Substitutions in a minibinder against a Rhizoctonia solani lectin domain protein

The target was the ricin B lectin domain-containing protein from Rhizoctonia solani.

Target sequence: MASLAPGQYFIRAVSQKDPGSDLFATHQGPGNQVEVAPRGAGPQVWEVTPASDQGGHNIRPIELNNLDSAYLRNMMNGTVILGDRQFLRVNAQDGYYNIWGPYRGGTYGAPDWIGVIDGKLVQRTQHDPPPSLDSYLWEFIPA

Starting minibinder sequence: GRITPHDAEKMNEALMEFDHAVITSEEFAGMSKREQRSFRRGVGDLYKVIQRLYKRAVKAEAEEKARQ

A model of the two together, with the target as the first chain:
Amino acid sequence: MASLAPGQYFIRAVSQKDPGSDLFATHQGPGNQVEVAPRGAGPQVWEVTPASDQGGHNIRPIELNNLDSAYLRNMMNGTVILGDRQFLRVNAQDGYYNIWGPYRGGTYGAPDWIGVIDGKLVQRTQHDPPPSLDSYLWEFIPA
Amino acid sequence: GRITPHDAEKMNEALMEFDHAVITSEEFAGMSKREQRSFRRGVGDLYKVIQRLYKRAVKAEAEEKARQ
Repeated sequence: MASLAPGQYFIRAVSQKDPGSDLFATHQGPGNQVEVAPRGAGPQVWEVTPASDQGGHNIRPIELNNLDSAYLRNMMNGTVILGDRQFLRVNAQDGYYNIWGPYRGGTYGAPDWIGVIDGKLVQRTQHDPPPSLDSYLWEFIPA
Repeated sequence: GRITPHDAEKMNEALMEFDHAVITSEEFAGMSKREQRSFRRGVGDLYKVIQRLYKRAVKAEAEEKARQ
């Protein structure tokens, strides 16, 4: 599967526990934890751009794409918010994509998974997909 | 002065930028696999130090708030 192209996307949570769910990454404004919600329940269109010439991605809401403080980012406390720009990796996996952040919980190389717990975006650093996440794969749907 | 949780976050982001700059460089690509592995291990150790500083900083803030 090819690397995710730059563009504008809805970002759907792929739930292993509830395959019929249709929930999308939905921001709550700068500084606030991102959530998932049904399509149309809030701001859900994200701009994906290259983080550098050498790889990685930056992700931020299209309606806030003029703000340097409105990027999707992991926090060391385990939450995922809109905040200062952060290098993310969007990798093809299992017919969908994962999203990995930069933080580490131990040995270098353990992925920093962005996923969902109880409708909220969180990060967890673990070699295998963390069983505590309700979802950890994402479908990027061109807007 | 005391390192805050915010300071630790900034340290981690600086390390991330350094790490990324090195691993994507021509100089790194030209290193032996052994040298590359040594670099990755060294950076990993620094991430662990920063995580410890972060956890201690969070604990210190919580203890300070509890005394108020």

All structures and effects on binding described here were computed, and none was tested by experiment.

1. Lys48Thr changed a residue in the binder's third helix that rested against target Gly106. The substitution was predicted to be tolerated, and the starting design remained the running best. Threonine only grazed target Gly105 and Gly106, suggesting that the lysine contact had contributed little.

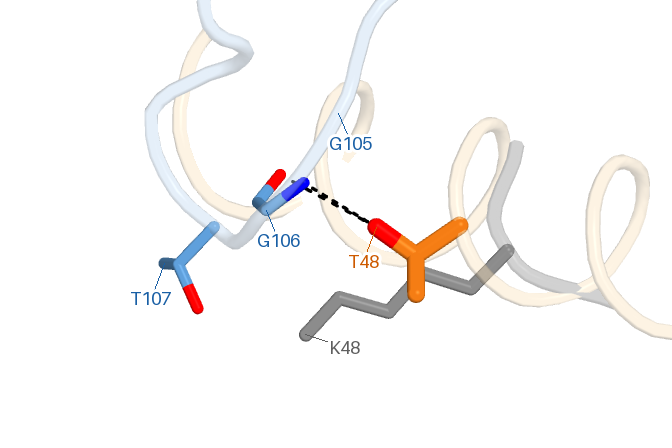
Lys48Thr near target Gly105, Gly106 and Thr107, with the old side chain gray, the new one orange and target residues blue. Each close-up shows one of several predicted models, with close polar atoms joined by dashes; the discussion ignores those that don't recur across predictions.

2. Glu13Asp shortened a first-helix side chain that formed a salt bridge with target Arg73. The mutant was predicted to bind far better and became the running best. Aspartate kept the bridge, despite lying near the like charge of target Asp84. The binder shifted, bringing its Glu9, Ile23 and Arg40 against target Met75, Tyr103 and Gly105, respectively, while its Asn12 left Tyr103. Holding the bridge with a shorter side chain may have seated the helix more favorably.

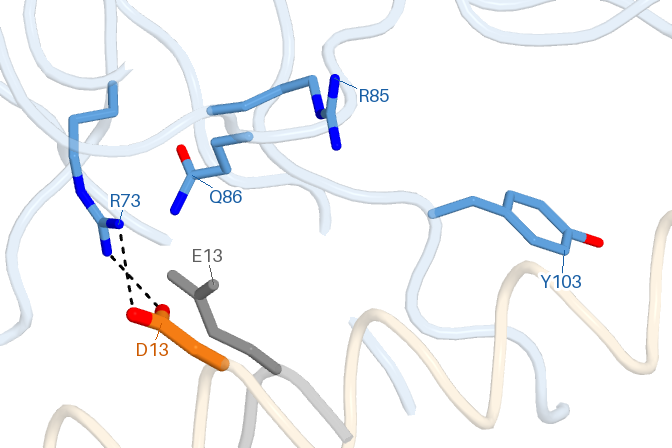
Glu13Asp with target Arg73, Arg85, Gln86 and Tyr103.

3. Glu9Ser replaced a first-helix glutamate that lay against target Met75 and Met76 and hydrogen-bonded to the Met76 backbone. The modelled interaction got much weaker, and Glu9 stayed. The mutant could not be placed reliably on the target, so its contacts were unknown. Serine was plausibly too short to do the glutamate's work.

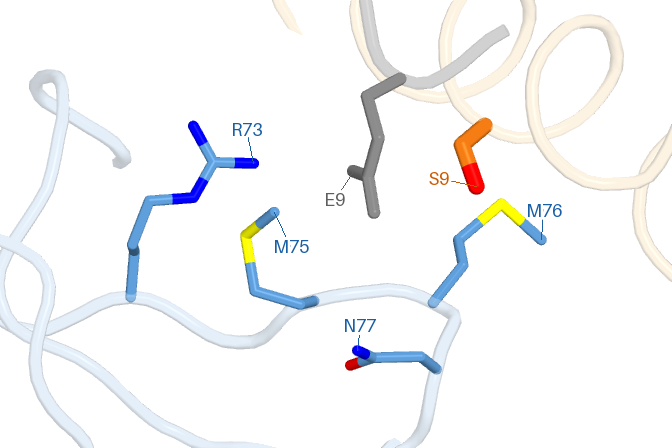
Glu9Ser with target Arg73, Met75, Met76 and Asn77.

4. His20Phe exchanged a first-helix ring that touched target Phe87. Predicted binding was essentially unchanged, and the substitution was not kept. Phenylalanine still met Phe87 and also reached target Ala51 and Ser52, while binder Arg40 lost target Gly105. The gains and the loss may have cancelled out.

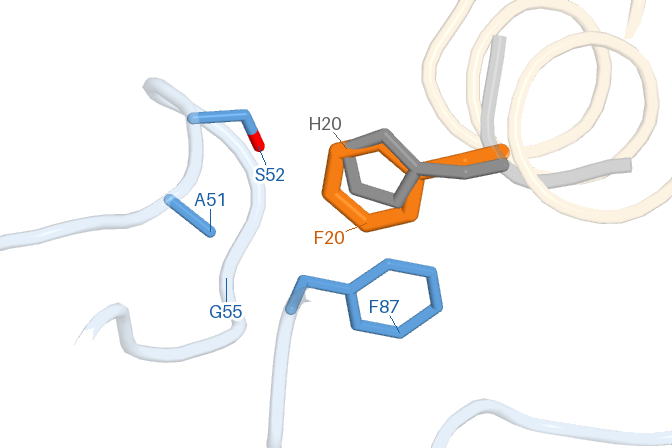
His20Phe with target Ala51, Ser52, Gly55 and Phe87.

5. Met16Trp enlarged a first-helix residue that contacted target Gln86 and Pro102. It was predicted to strengthen binding and joined Asp13 in the running best. Tryptophan hydrogen-bonded to the backbone of target Phe87 and nestled against Phe87, Arg89, Gly101, Pro102 and Tyr103. Its broad ring, which carries a hydrogen-bond donor, probably suited this patch better than methionine. The binder also shifted: its Asn12 and Asp13 gained hydrogen bonds to the target's Tyr103 backbone and Gln86, respectively, and its Glu17 met Phe87, while its Ile23 and Arg40 lost contacts.

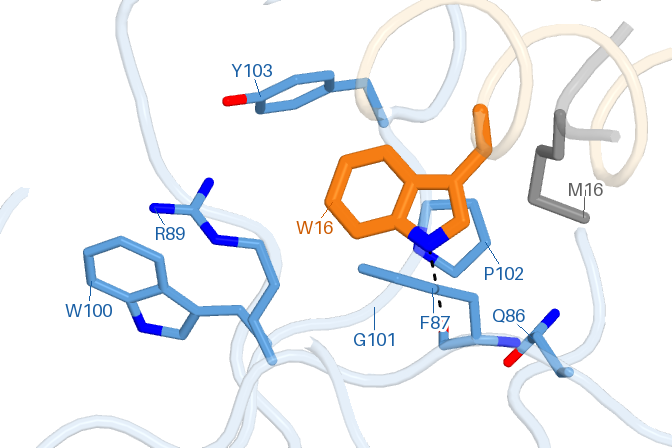
Met16Trp with target Gln86, Phe87, Arg89 and Trp100 through Tyr103.

6. Asp45Arg reversed the charge of a third-helix residue with no lasting target contact. It was predicted to be tolerated, without displacing the running best. Arginine found no steady partner either, which probably explained the indifference, although binder His20 lost its contact with target Arg89.

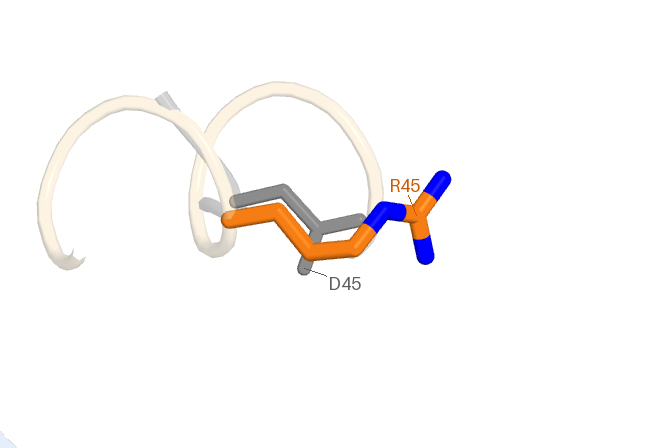
Asp45Arg, with no target residue close enough to draw.

7. Glu9Gln removed the charge from a residue that, in the running best, paired with target Arg73 besides contacting Met75 and Met76. The mutant underperformed in silico and was dropped. Glutamine preserved the methionine contacts and the hydrogen bond to the Met76 backbone, but touched Arg73 without a salt bridge. This pointed to the negative charge itself as valuable.

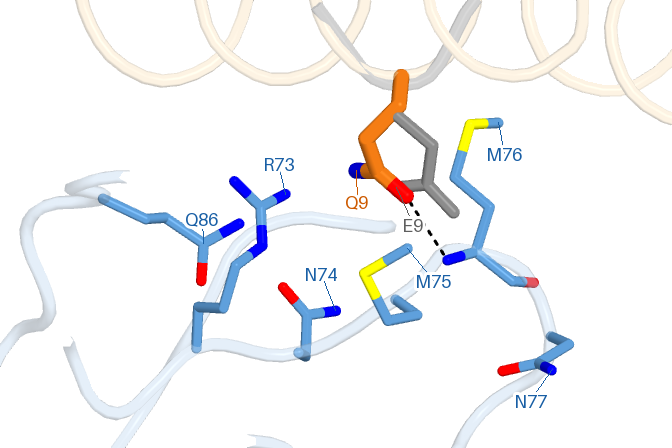
Glu9Gln with target Arg73 through Asn77 and Gln86.

8. Ile23Thr put a smaller, polar residue at a first-helix site that just brushed target Tyr108. The modelled interaction held level, and the running best stood. Threonine made no persistent contact, so the position appeared peripheral.

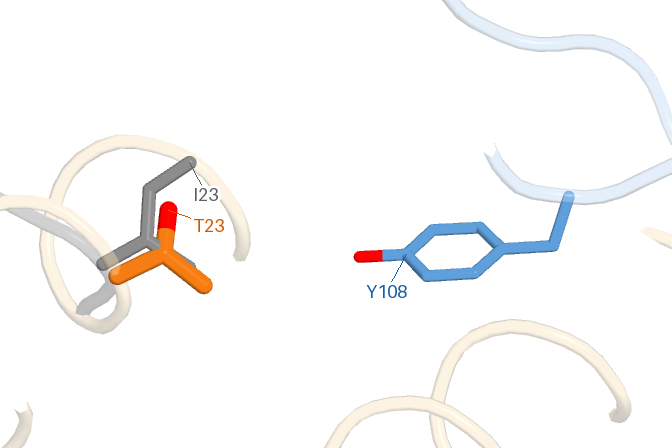
Ile23Thr with target Tyr108.

9. Glu9Arg placed a positive charge where glutamate had paired with target Arg73 and bonded to the Met76 backbone. This mutant was predicted to bind far worse and was set aside. Arginine still lay against target Met75 and Met76, but the salt bridge and hydrogen bond vanished, and binder Trp16 lost target Tyr103. Repulsion from nearby Arg73 likely made reversing the charge costlier than removing it.

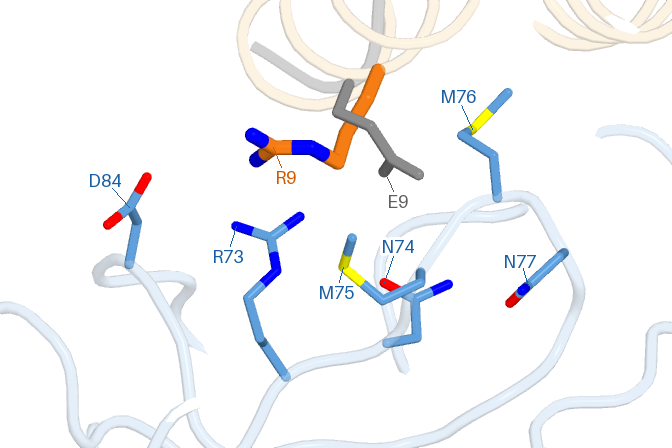
Glu9Arg with target Arg73 through Asn77 and Asp84.

10. Asp13His replaced the aspartate that bridged to target Arg73 and hydrogen-bonded to Gln86. The substitution was predicted to weaken binding, so Asp13 remained. Histidine leaned on Gln86 and bonded to the backbone of target Phe87, but a largely neutral ring apparently could not make up for the lost charge pair.

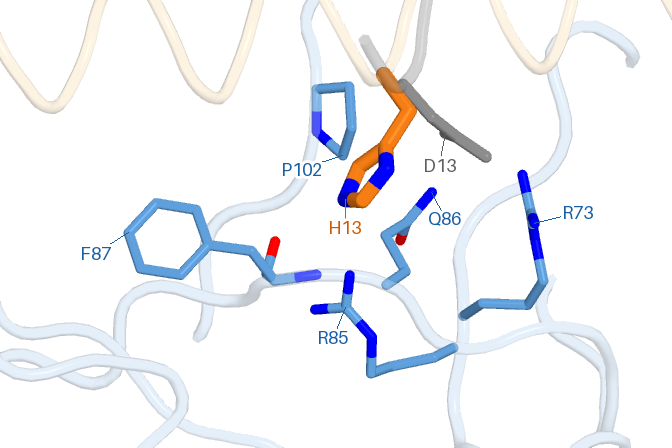
Asp13His with target Arg73, Arg85, Gln86, Phe87 and Pro102.

11. Glu9Lys/Glu17Leu/Asp19Arg changed three acidic residues in the first helix. Glu9 had engaged target Arg73, Met75 and Met76; Glu17 had paired with target Arg85 and touched Phe87; Asp19 had hydrogen-bonded to target Tyr108. The combination was predicted to be severely damaging and was discarded. No dependable binding arrangement emerged. Lysine near Arg73 was a plausible cause, given Glu9Arg, but the three effects could not be separated.

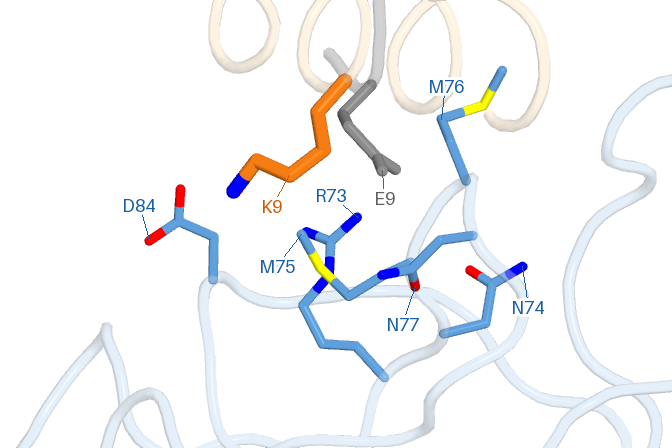
Glu9Lys with target Arg73 through Asn77 and Asp84.

12. Ile23Thr/Val49Ala/Gln51Trp combined the earlier threonine with two third-helix substitutions. Ile23 had skimmed target Tyr108, Val49 had no stable target partner, and Gln51 had touched target Gly105. The mutant outperformed the running best in silico, and all three substitutions were carried forward. Trp51 spread across target Met76, Arg104 and Gly105, whereas Thr23 and Ala49 made no lasting contact and binder His20 lost target Arg89. The broader packing offered a possible explanation, but Gln51Trp was never tried alone and could not be given the credit.

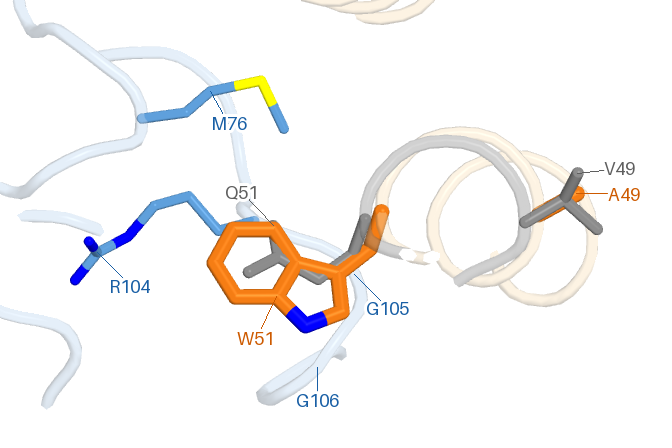
Gln51Trp and Val49Ala with target Met76, Arg104, Gly105 and Gly106.

13. Asn12Asp introduced a charge at a first-helix residue that touched target Met76 and hydrogen-bonded to the Tyr103 backbone. The modelled interaction got weaker, and Asn12 was retained. Aspartate kept the Met76 contact and gained a salt bridge with target Arg104, but lost the backbone bond, while binder Trp51 left target Gly105. The amide, able to donate a hydrogen bond, seemed worth more here than another charge pair.

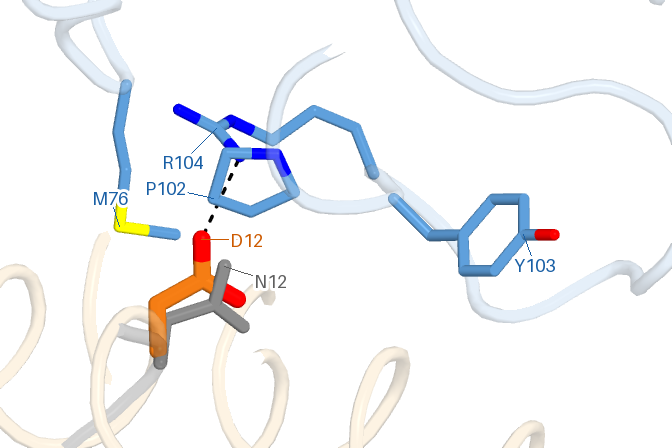
Asn12Asp with target Met76, Pro102, Tyr103 and Arg104.

14. Tyr47Asp replaced a third-helix ring lying against target Tyr103 and Tyr108. The mutant was predicted to bind about as well and was not adopted. Aspartate contacted target Tyr103 and Gly105. Binder Trp16 reached target Trp100 and binder Asp19 bonded to Tyr103, while binder Tyr54 lost its bond to the backbone of target Asn77. The new contacts may have offset the losses.

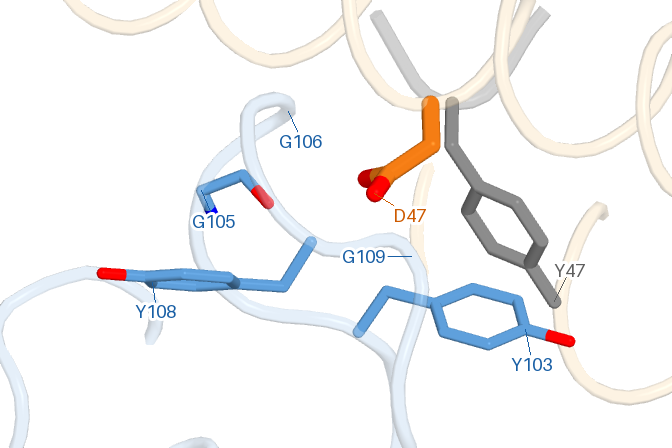
Tyr47Asp with target Tyr103, Gly105, Gly106, Tyr108 and Gly109.

15. Ala8Gly removed a first-helix methyl group that scarcely reached target Met76. The substitution was predicted to be tolerated, leaving the running best as it was. Glycine's contact with Met76 was equally faint, suggesting that little depended on the methyl group.

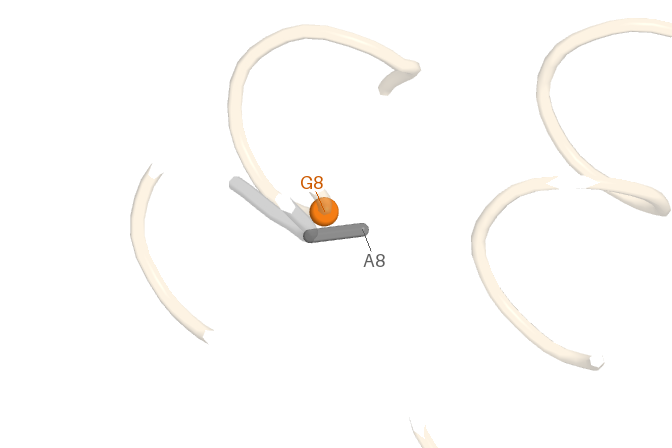
Ala8Gly, with no target residue near enough to be shown.

16. Ala8Asn/Trp16Glu/Tyr54Arg altered both contacting helices. Ala8 had grazed target Met76, Trp16 had occupied the patch around target Phe87 and Pro102, and Tyr54 had rested on Met76 while bonding to the backbone of target Asn77. Together the substitutions were predicted to weaken binding greatly, and none was kept. The mutant's placement was too uncertain to assign contacts. Trading the large Trp16 ring for a charged group was a likely contributor, though its effect was not isolated.

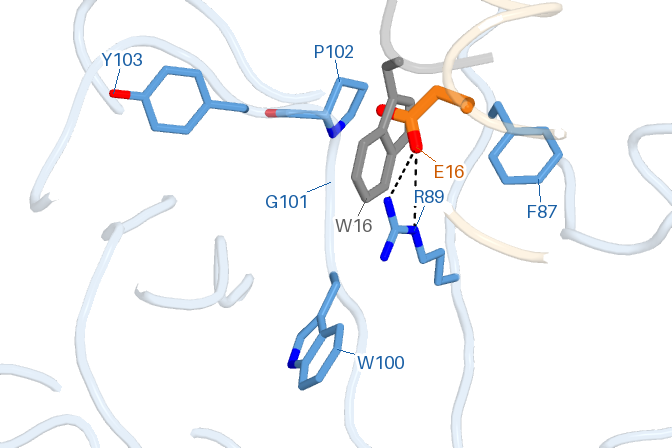
Trp16Glu with target Phe87, Arg89 and Trp100 through Tyr103.

The best design overall was Glu13Asp/Met16Trp/Ile23Thr/Val49Ala/Gln51Trp. It was predicted to bind far better than the starting design, with a confidently modelled interface.

Final sequence: GRITPHDAEKMNDALWEFDHAVTTSEEFAGMSKREQRSFRRGVGDLYKAIWRLYKRAVKAEAEEKARQ

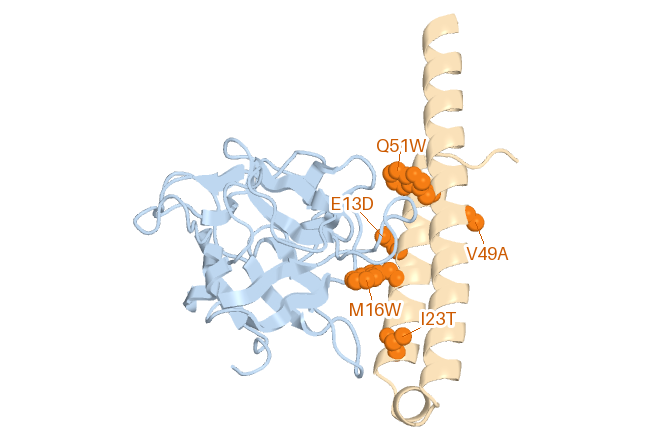
The whole final complex, with the target pale blue, the binder pale orange and side chains that differ from the start as orange spheres.

The predictions favored a first helix that presented two acids to target Arg73: glutamate at binder position 9 and the shorter aspartate at 13. They also favored tryptophan at 16, against the target's Phe87 to Arg89 and Gly101 to Tyr103 stretches, and asparagine at 12 for its backbone hydrogen bond. On the third helix, aromatic Trp51 and Tyr54 covered target Met76, although neither position was varied alone. Binder positions 8, 20, 23, 45, 47 and 48 accepted the single substitutions tried, without predicted gain. The changes to avoid were a neutral or positive residue at 9, histidine at 13, aspartate at 12 and, less certainly, an acid in place of the ring at 16.